A nanobody against an ABM domain-containing protein from Sphingobium: replacements tried one after another

The target is the ABM domain-containing protein from Sphingobium, shown here in full or as a single domain.

Target sequence: MSALSGRRIAGDHFVIYVRFTLNPGMREAYLALVKPVLEGIASDPLCKTTIVHTDDENPDDIVLYEIWEGTRERFMREETVKPYRADYARTLPSLLAKPAEAHWLRPTAEWYSAMLPTDGPA

Starting nanobody, numbered straight through from its first residue: QVKLQESGGGLVQPGGSLRLSCASSVPLSDFLILGWYRQAPGKQRELVAGIDVVQLKDYADSVKGRFTISRDDAKNTVFLQMNSLTTEDTAVYYCNATEYEKGKPKKYWGQGTQVTVSS

In silico complex, binder last:
Amino acid sequence: MSALSGRRIAGDHFVIYVRFTLNPGMREAYLALVKPVLEGIASDPLCKTTIVHTDDENPDDIVLYEIWEGTRERFMREETVKPYRADYARTLPSLLAKPAEAHWLRPTAEWYSAMLPTDGPA
Amino acid sequence: QVKLQESGGGLVQPGGSLRLSCASSVPLSDFLILGWYRQAPGKQRELVAGIDVVQLKDYADSVKGRFTISRDDAKNTVFLQMNSLTTEDTAVYYCNATEYEKGKPKKYWGQGTQVTVSS
């Protein structure tokens, strides 16, 4: 079995991509600011994955890649107003050199290498 | 004291454009989400568009592709650009903001601005 395998994420999943361009030197301040949000959403069964990235070519940028179950409408109506987001929303603009760039994405397929070692559970 | 004030409404012909503004007396970052609602005569108030602190945007199906919400944090102002207007867009348009206060969401509303689309 040498071909890459693809599969689809369930049809009600969506992705949020966000790029922040921080004021110089604000990376650690951003990471401290976002930590309560990450802890809050980690207990939410609708949040499937949130990955925080740095960008090797843009040292003041942070990228979030988030996979959510449910709808964009529910996210905007219910998740954006969660209590753990209040301090984040209030403080985040002061760390940004420019407005955040955010996109709604829909996953259509995933591929995993068939050549990766599978040395997890037997 | 939070105040939201809409402007930019008026009379416009079908196919025309208007830009609504909502000025906030406090920084927009005090709010978790900002948006526009509208209420036509005899109908319930409905969400038109919303925007959060990271520029995620959501639109009612009836306005997608025609309306654009935006925010300018330096000016404490939210905008609604309305293009390709039809008579079905006639309504009072309300600015709305939601903050989190003392463990509960709290909503603020402007007084509204009339948009009338007629030939």

Nothing here was measured in a laboratory: the structures and the effects on binding are all computational predictions.

Would Tyr100Ala/Pro105Gln be worth keeping in the starting nanobody, the first incumbent? Yes, binding is predicted to improve with it. Both residues sit in CDR3. Tyr100 rests against the target's Pro83, and the much smaller Ala100 still does. Pro105 has no steady partner, whereas Gln105 lies against the target's Val81. In CDR2, the binder's Asp52 also gains contact with the target's Thr80. The added contacts may help, but the two replacements are not separated. Both are carried forward, and this design becomes the incumbent.

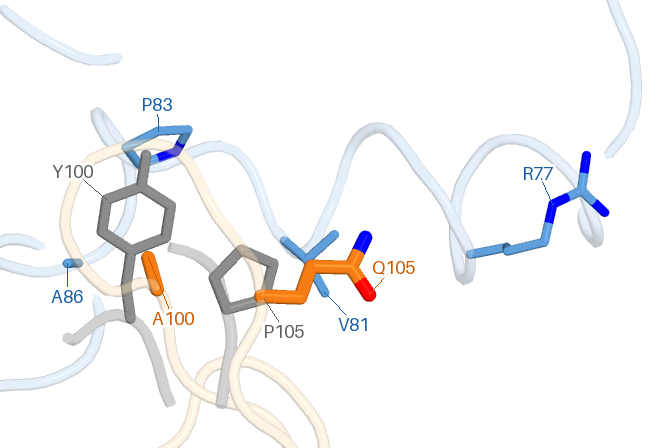
Tyr100Ala and Pro105Gln near target residues Arg77, Val81, Pro83 and Ala86, with the old side chains in gray, the new ones in orange and the target in blue. The close-ups each come from a single predicted structure, whose polar contacts are dashed; the discussion ignores those that don't recur across predictions.

What is the likely effect of Leu32Ile/Leu56Asn? Likely a large loss in binding, by the model's estimate. Leu32, in CDR1, touches the target's Val81, Arg85 and Ala86. Leu56, in CDR2, lies among the target's Ile16, Met76, Ala102 and Trp104. After the replacements, neither side chain can be placed with confidence. Asn56 puts a polar group where the surroundings are largely hydrophobic, a plausible reason for the loss, though Ile32 may share the blame. The incumbent stays.

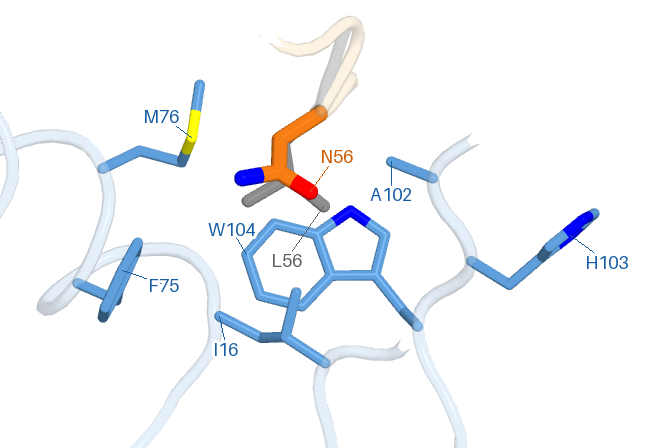
Leu56Asn near target residues Ile16, Phe75, Met76, Ala102, His103 and Trp104.

What consequence does Val54Leu/Asp58Ser have for binding to the target? Binding is predicted to become weaker. Both positions are in CDR2. Val54 touches the target's Val18 and Phe20; the longer Leu54 keeps only Phe20. Asp58 leans on the target's Met76, with the like-charged Glu73 nearby, and Ser58 keeps the Met76 contact while giving up the charge. The contacts do not settle which replacement costs more. The incumbent stays.

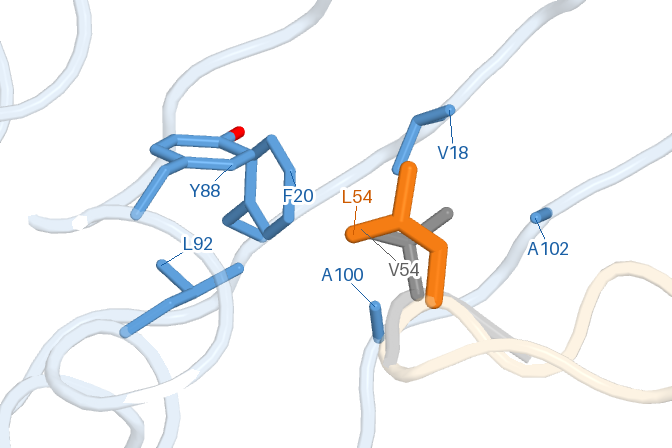
Val54Leu near target residues Val18, Phe20, Tyr88, Leu92, Ala100 and Ala102.

If Val53Ser/Thr98Ile went into the binder, would the complex be more or less stable? About equally stable, according to the prediction. Val53, in CDR2, touches the target's Ala89 and Pro93; the small, polar Ser53 reaches only Ala89. In CDR3, Thr98 and Ile98 both rest on the target's Val81. The binder's Gln55 picks up the target's Ala100. Losses and gains may simply offset each other. The incumbent stays.

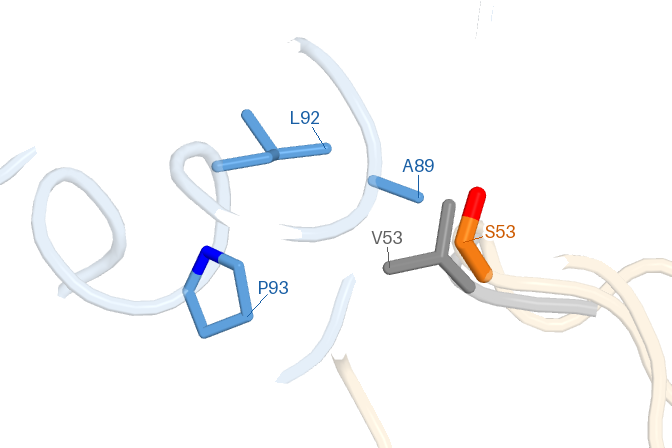
Val53Ser near target residues Ala89, Leu92 and Pro93.

Would you expect Val53Tyr/Gln55Asn to help this binder engage the target? No, predicted engagement is essentially unaffected. Tyr53 covers the target's Thr80, Arg85, Tyr88 and Ala89 and hydrogen-bonds to Arg85, far more than Val53 manages. Gln55, also in CDR2, touches the target's Pro99; Asn55 instead hydrogen-bonds through its side chain to the backbone of Ala100. Elsewhere, the binder's Ser29 loses Arg90, and Val54 trades Val18 for Ala100. Those losses may cancel the new contacts. The incumbent stays.

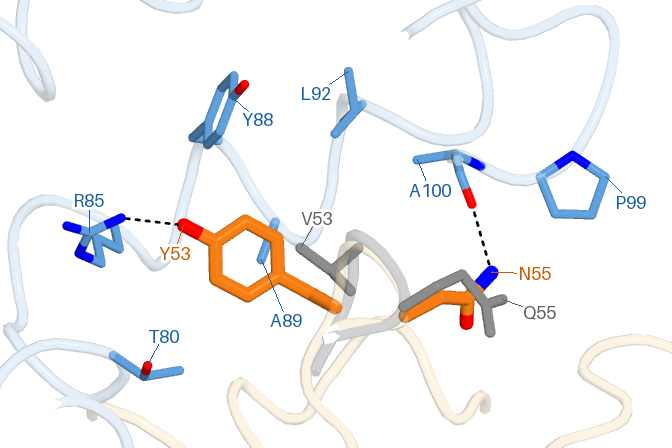
Val53Tyr and Gln55Asn near target residues Thr80, Arg85, Tyr88, Ala89, Leu92, Pro99 and Ala100.

Would Asp30Ser/Leu56Phe be worth adopting? No, binding is predicted to decline sharply. Asp30, in CDR1, forms a salt bridge with the target's Arg90, and Ser30, having no charge, finds no steady partner. Phe56 keeps all of Leu56's contacts and adds the target's His103, while the binder's Val54 loses Val18. On paper the aromatic ring looks well accommodated, so the contacts alone do not explain so large a drop. The incumbent stays.

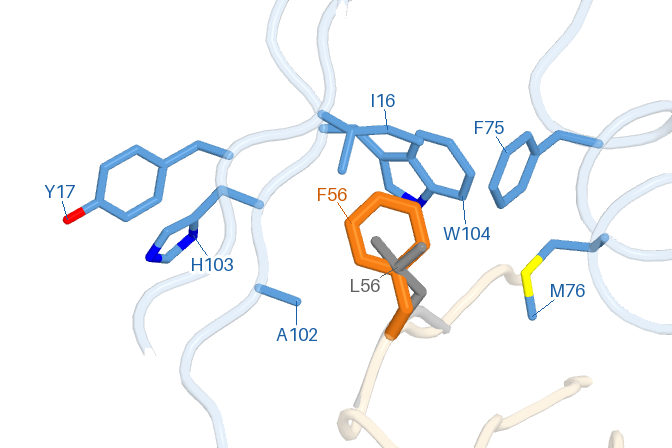
Leu56Phe near target residues Ile16, Tyr17, Phe75, Met76, Ala102, His103 and Trp104.

What is the likely effect of Leu56Tyr/Thr98Val? Likely a large loss in binding, on the computed evidence. In the incumbent, Leu56 settles against the target's Ile16, Met76, Ala102 and Trp104, and Thr98 against Val81. With the replacements in place, the model is unsure where either side chain goes. Tyr56 is bulkier than leucine and carries a hydroxyl group, which may suit these hydrophobic neighbors poorly, but Val98 changes at the same time. The incumbent stays.

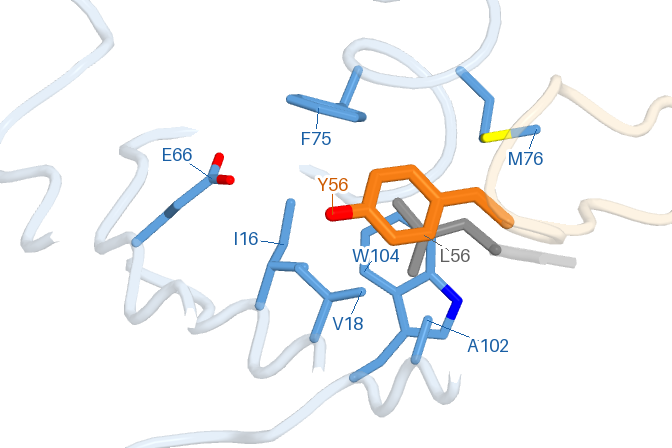
Leu56Tyr near target residues Ile16, Val18, Glu66, Phe75, Met76, Ala102 and Trp104.

What consequence does Leu32Gln/Leu56Ile have for binding? It is predicted to become much weaker. Gln32 keeps the target's Val81 and Ala86, loses Arg85, and gains a side-chain hydrogen bond to the backbone of Lys82. Ile56 keeps Ile16, Met76 and Trp104 but loses Ala102. The binder's Asp52 and Val54 let go of Thr80 and Val18, while Gln55 gains Ala100 and Gln105 hydrogen-bonds to the backbone of Arg77. New polar contacts evidently do not rescue the design, and the cause stays shared. The incumbent stays.

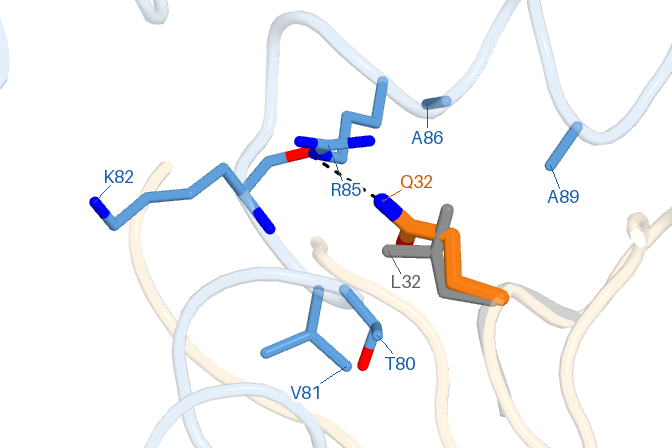
Leu32Gln near target residues Thr80, Val81, Lys82, Arg85, Ala86 and Ala89.

If Val53Met/Lys57Met went in, would the complex be more or less stable? About equally stable, the model suggests. Met53 exchanges the target's Pro93 for Arg85 and Tyr88 and keeps Ala89. Lys57, in CDR2, hydrogen-bonds to the target's Trp104 through its backbone, and Met57 does the same. That bond does not depend on the side chain, which may be why losing the lysine's charge costs little here. The incumbent stays.

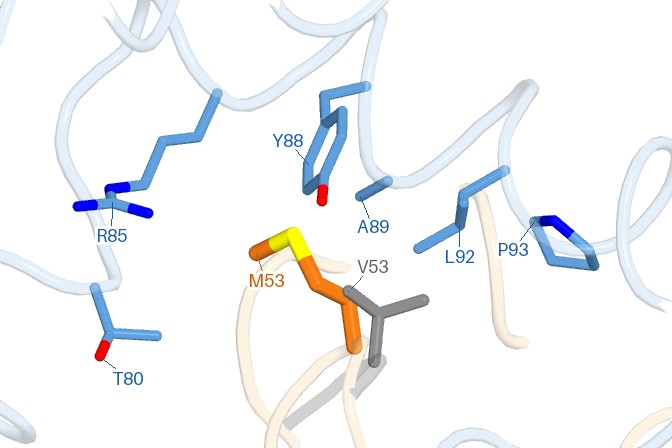
Val53Met near target residues Thr80, Arg85, Tyr88, Ala89, Leu92 and Pro93.

Would you expect Asp30Leu/Gly50Leu to help the binder engage the target? No, predicted engagement hardly changes. Leu30 gives up the salt bridge with the target's Arg90 and only grazes that residue. Gly50, in CDR2, has slight contact with the target's Met76, and Leu50 fills in against it. Meanwhile the binder's Asp52 loses Thr80 and Ala100 loses Pro83. The new hydrophobic contact may make up for the lost charge pair. The incumbent stays.

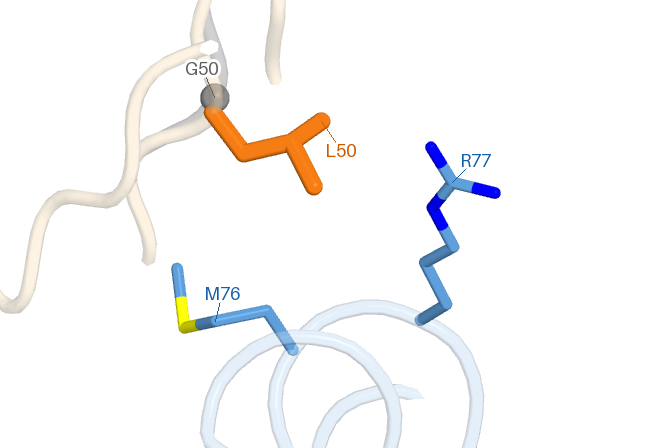
Gly50Leu near target residues Met76 and Arg77.

Is Leu32Met/Gly103Asn worth keeping for binding? Not especially; predicted binding barely moves. Met32 holds on to the target's Val81, Arg85 and Ala86 and adds Ala89. In CDR3, neither Gly103 nor Asn103 has a steady target partner, and the binder's Ala100 loses Pro83. Methionine is flexible and hydrophobic like leucine, which probably explains why it fits in without fuss. The incumbent stays.

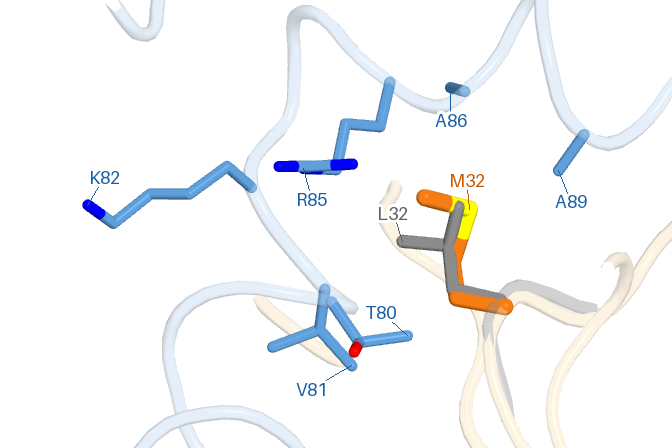
Leu32Met near target residues Thr80, Val81, Lys82, Arg85, Ala86 and Ala89.

What is the likely effect of Asp52Gln/Lys57Ile? Likely a large loss in predicted binding. Yet Gln52 still touches the target's Thr80, and Ile57 keeps the backbone hydrogen bond to Trp104. Around them, the binder's Ile33 gains Thr80, Ser29 loses Pro93 and Val54 loses Val18. These modest shifts do not account for the size of the drop, nor do they show which replacement is responsible. The incumbent stays.

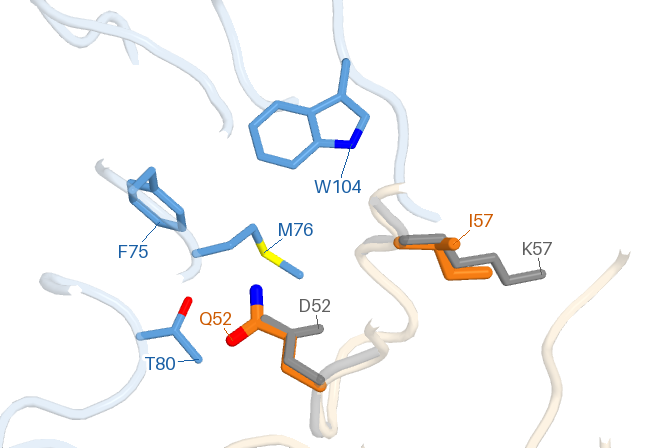
Asp52Gln and Lys57Ile near target residues Phe75, Met76, Thr80 and Trp104.

What consequence does Ile33Ser/Leu56Val have for binding? A much weaker complex is predicted. Ile33, in CDR1, sits against the target's Met76 and Val81; Ser33 loses Met76 and has only faint contact with Thr80 and Val81. Val56 keeps Ile16, Met76 and Trp104 but is too short to retain Ala102. Gains by the binder's Val54 at Tyr88 and Gln55 at Ala100 do not compensate. Lost hydrophobic contact at both positions is a likely reason. The incumbent stays.

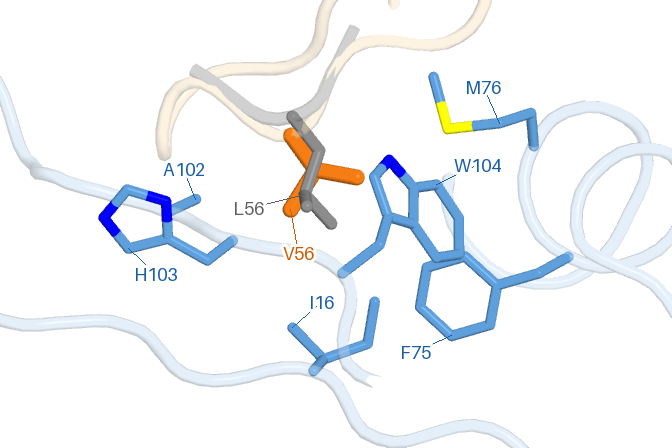
Leu56Val near target residues Ile16, Phe75, Met76, Ala102, His103 and Trp104.

If Gln55Ala/Leu56Ile went into the binder, would the complex be more or less stable? Much less stable, by prediction. Ala55 gives up the target's Pro99 and has only weak contact with Ala100 and Ala102. Ile56 again keeps Ile16, Met76 and Trp104 without Ala102, and the binder's Ala100 loses Pro83. Isoleucine is as hydrophobic as leucine but branches differently, so shape may matter at position 56, though Ala55 could contribute. The incumbent stays.

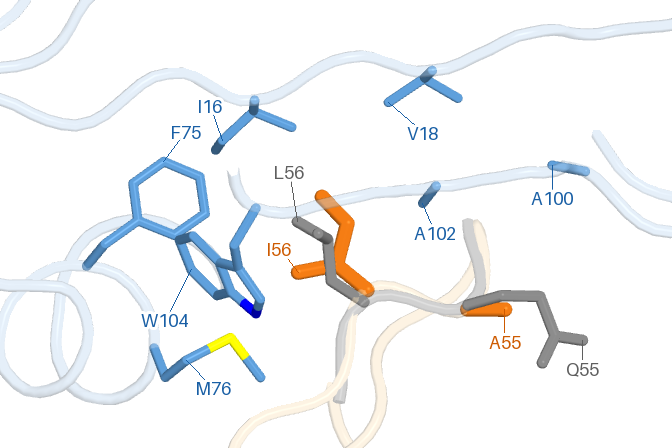
Leu56Ile and Gln55Ala near target residues Ile16, Val18, Phe75, Met76, Ala100, Ala102 and Trp104.

Would you expect Ile33Leu/Val53Tyr to help this binder engage the target? Yes, it is predicted to help. Leu33 keeps the target's Met76 and Val81. Tyr53 hydrogen-bonds to Arg85 and covers Arg85, Tyr88 and Ala89, giving up Pro93. The binder's Asp52 gains a hydrogen bond to Thr80, while Val54 loses Val18. The broader tyrosine contact may contribute, but Tyr53 brought no clear gain alongside Asn55, so it cannot take the credit alone. Both replacements are carried forward in the new incumbent.

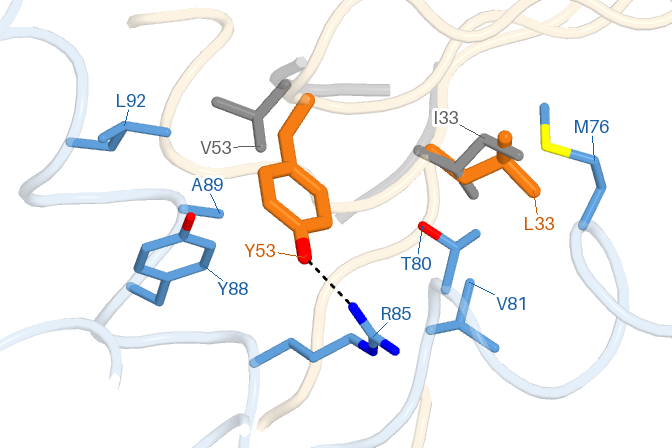
Val53Tyr and Ile33Leu near target residues Met76, Thr80, Val81, Arg85, Tyr88, Ala89 and Leu92.

Would Asp52Asn/Asp58Glu be worth keeping? Yes, binding is predicted to improve with it. Asn52 retains the hydrogen bond to the target's Thr80. Asp58 touches Met76 but sits near the like-charged Glu73; Glu58 keeps Met76 and forms a salt bridge with Arg77. The binder's Leu33 also gains Thr80, and Leu56 gains His103. Pairing opposite charges at position 58 is a reasonable explanation, though Asn52 arrives with it. Both replacements join the incumbent.

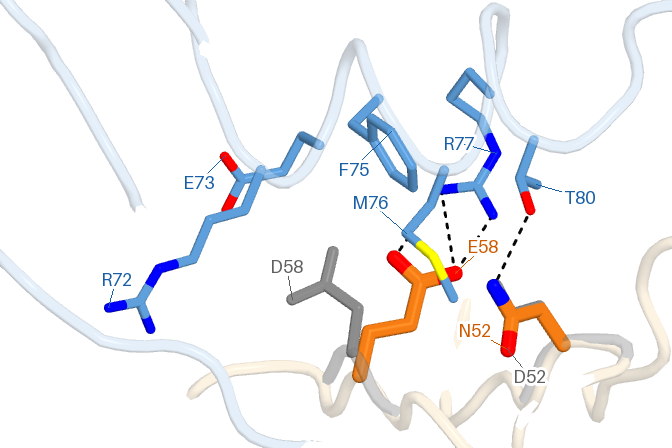
Asp52Asn and Asp58Glu near target residues Arg72, Glu73, Phe75, Met76, Arg77 and Thr80.

What is the likely effect of Thr98Ile/Lys107Glu? Likely no real change in predicted binding. Ile98 rests on the target's Val81 just as Thr98 does. Lys107, in CDR3, has no steady target partner, and neither does Glu107, so reversing its charge probably matters little. The incumbent stays.

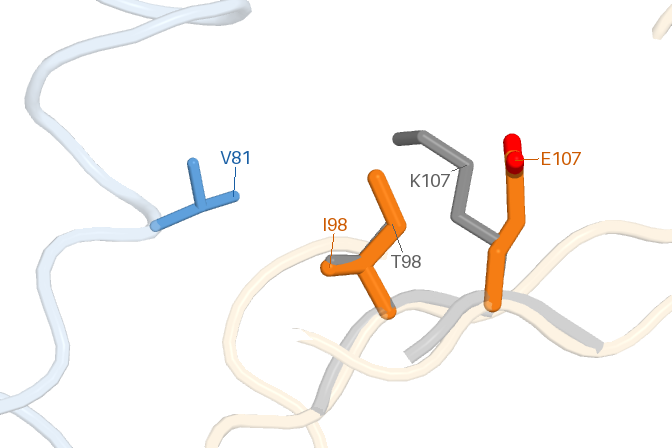
Thr98Ile and Lys107Glu near target residue Val81.

The overall best is therefore the design carrying Tyr100Ala, Pro105Gln, Ile33Leu, Val53Tyr, Asp52Asn and Asp58Glu. It is predicted to bind far better than the starting nanobody, with an interface the model places confidently.

Best design: QVKLQESGGGLVQPGGSLRLSCASSVPLSDFLLLGWYRQAPGKQRELVAGINYVQLKEYADSVKGRFTISRDDAKNTVFLQMNSLTTEDTAVYYCNATEAEKGKQKKYWGQGTQVTVSS

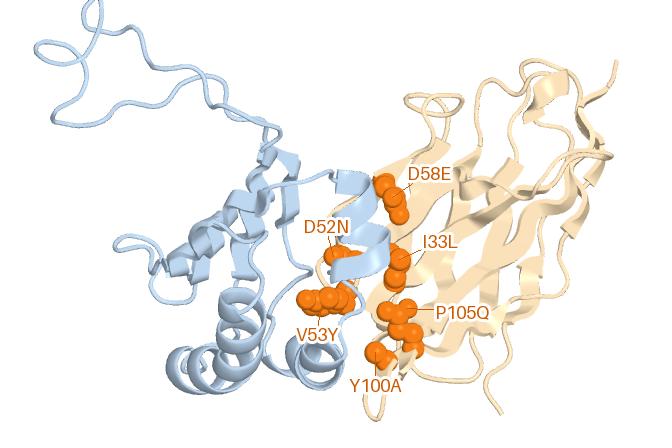
The whole final complex, with the target in pale blue, the binder in pale orange and the side chains that differ from the start as orange spheres.

What does this target want from a binder? Above all, the predictions favor leucine at position 56, against the target's Ile16, Phe75, Ala102, His103 and Trp104. Asparagine, phenylalanine, tyrosine, isoleucine and valine there all came with large predicted losses. Each had a partner replacement, so the case is strong but not isolated.

Position 33 favors a hydrophobic side chain facing Met76 and Val81; leucine is in the best design, and serine appeared in a poor one. Position 32 accepts leucine or methionine, while isoleucine and glutamine were tried only alongside changes at 56. Position 53 is tolerant: serine and methionine were neutral, and tyrosine, which reaches Arg85, Tyr88 and Ala89, is in the best design.

At position 58, glutamate is favored for its salt bridge with Arg77, and serine came with a loss. Asparagine suits position 52 beside Thr80; glutamine appeared only in a poor pair. Position 57 bonds to Trp104 through its backbone and took methionine without harm, but isoleucine remains in doubt. In CDR3, a small alanine at 100 and glutamine at 105 are favored together, and position 98 accepts threonine or isoleucine. The salt bridge from Asp30 to Arg90 is present in the best design, yet its loss was tolerated once.

The main things to avoid are disturbing Leu56, putting a polar side chain at 33, and judging a replacement by its number of contacts alone.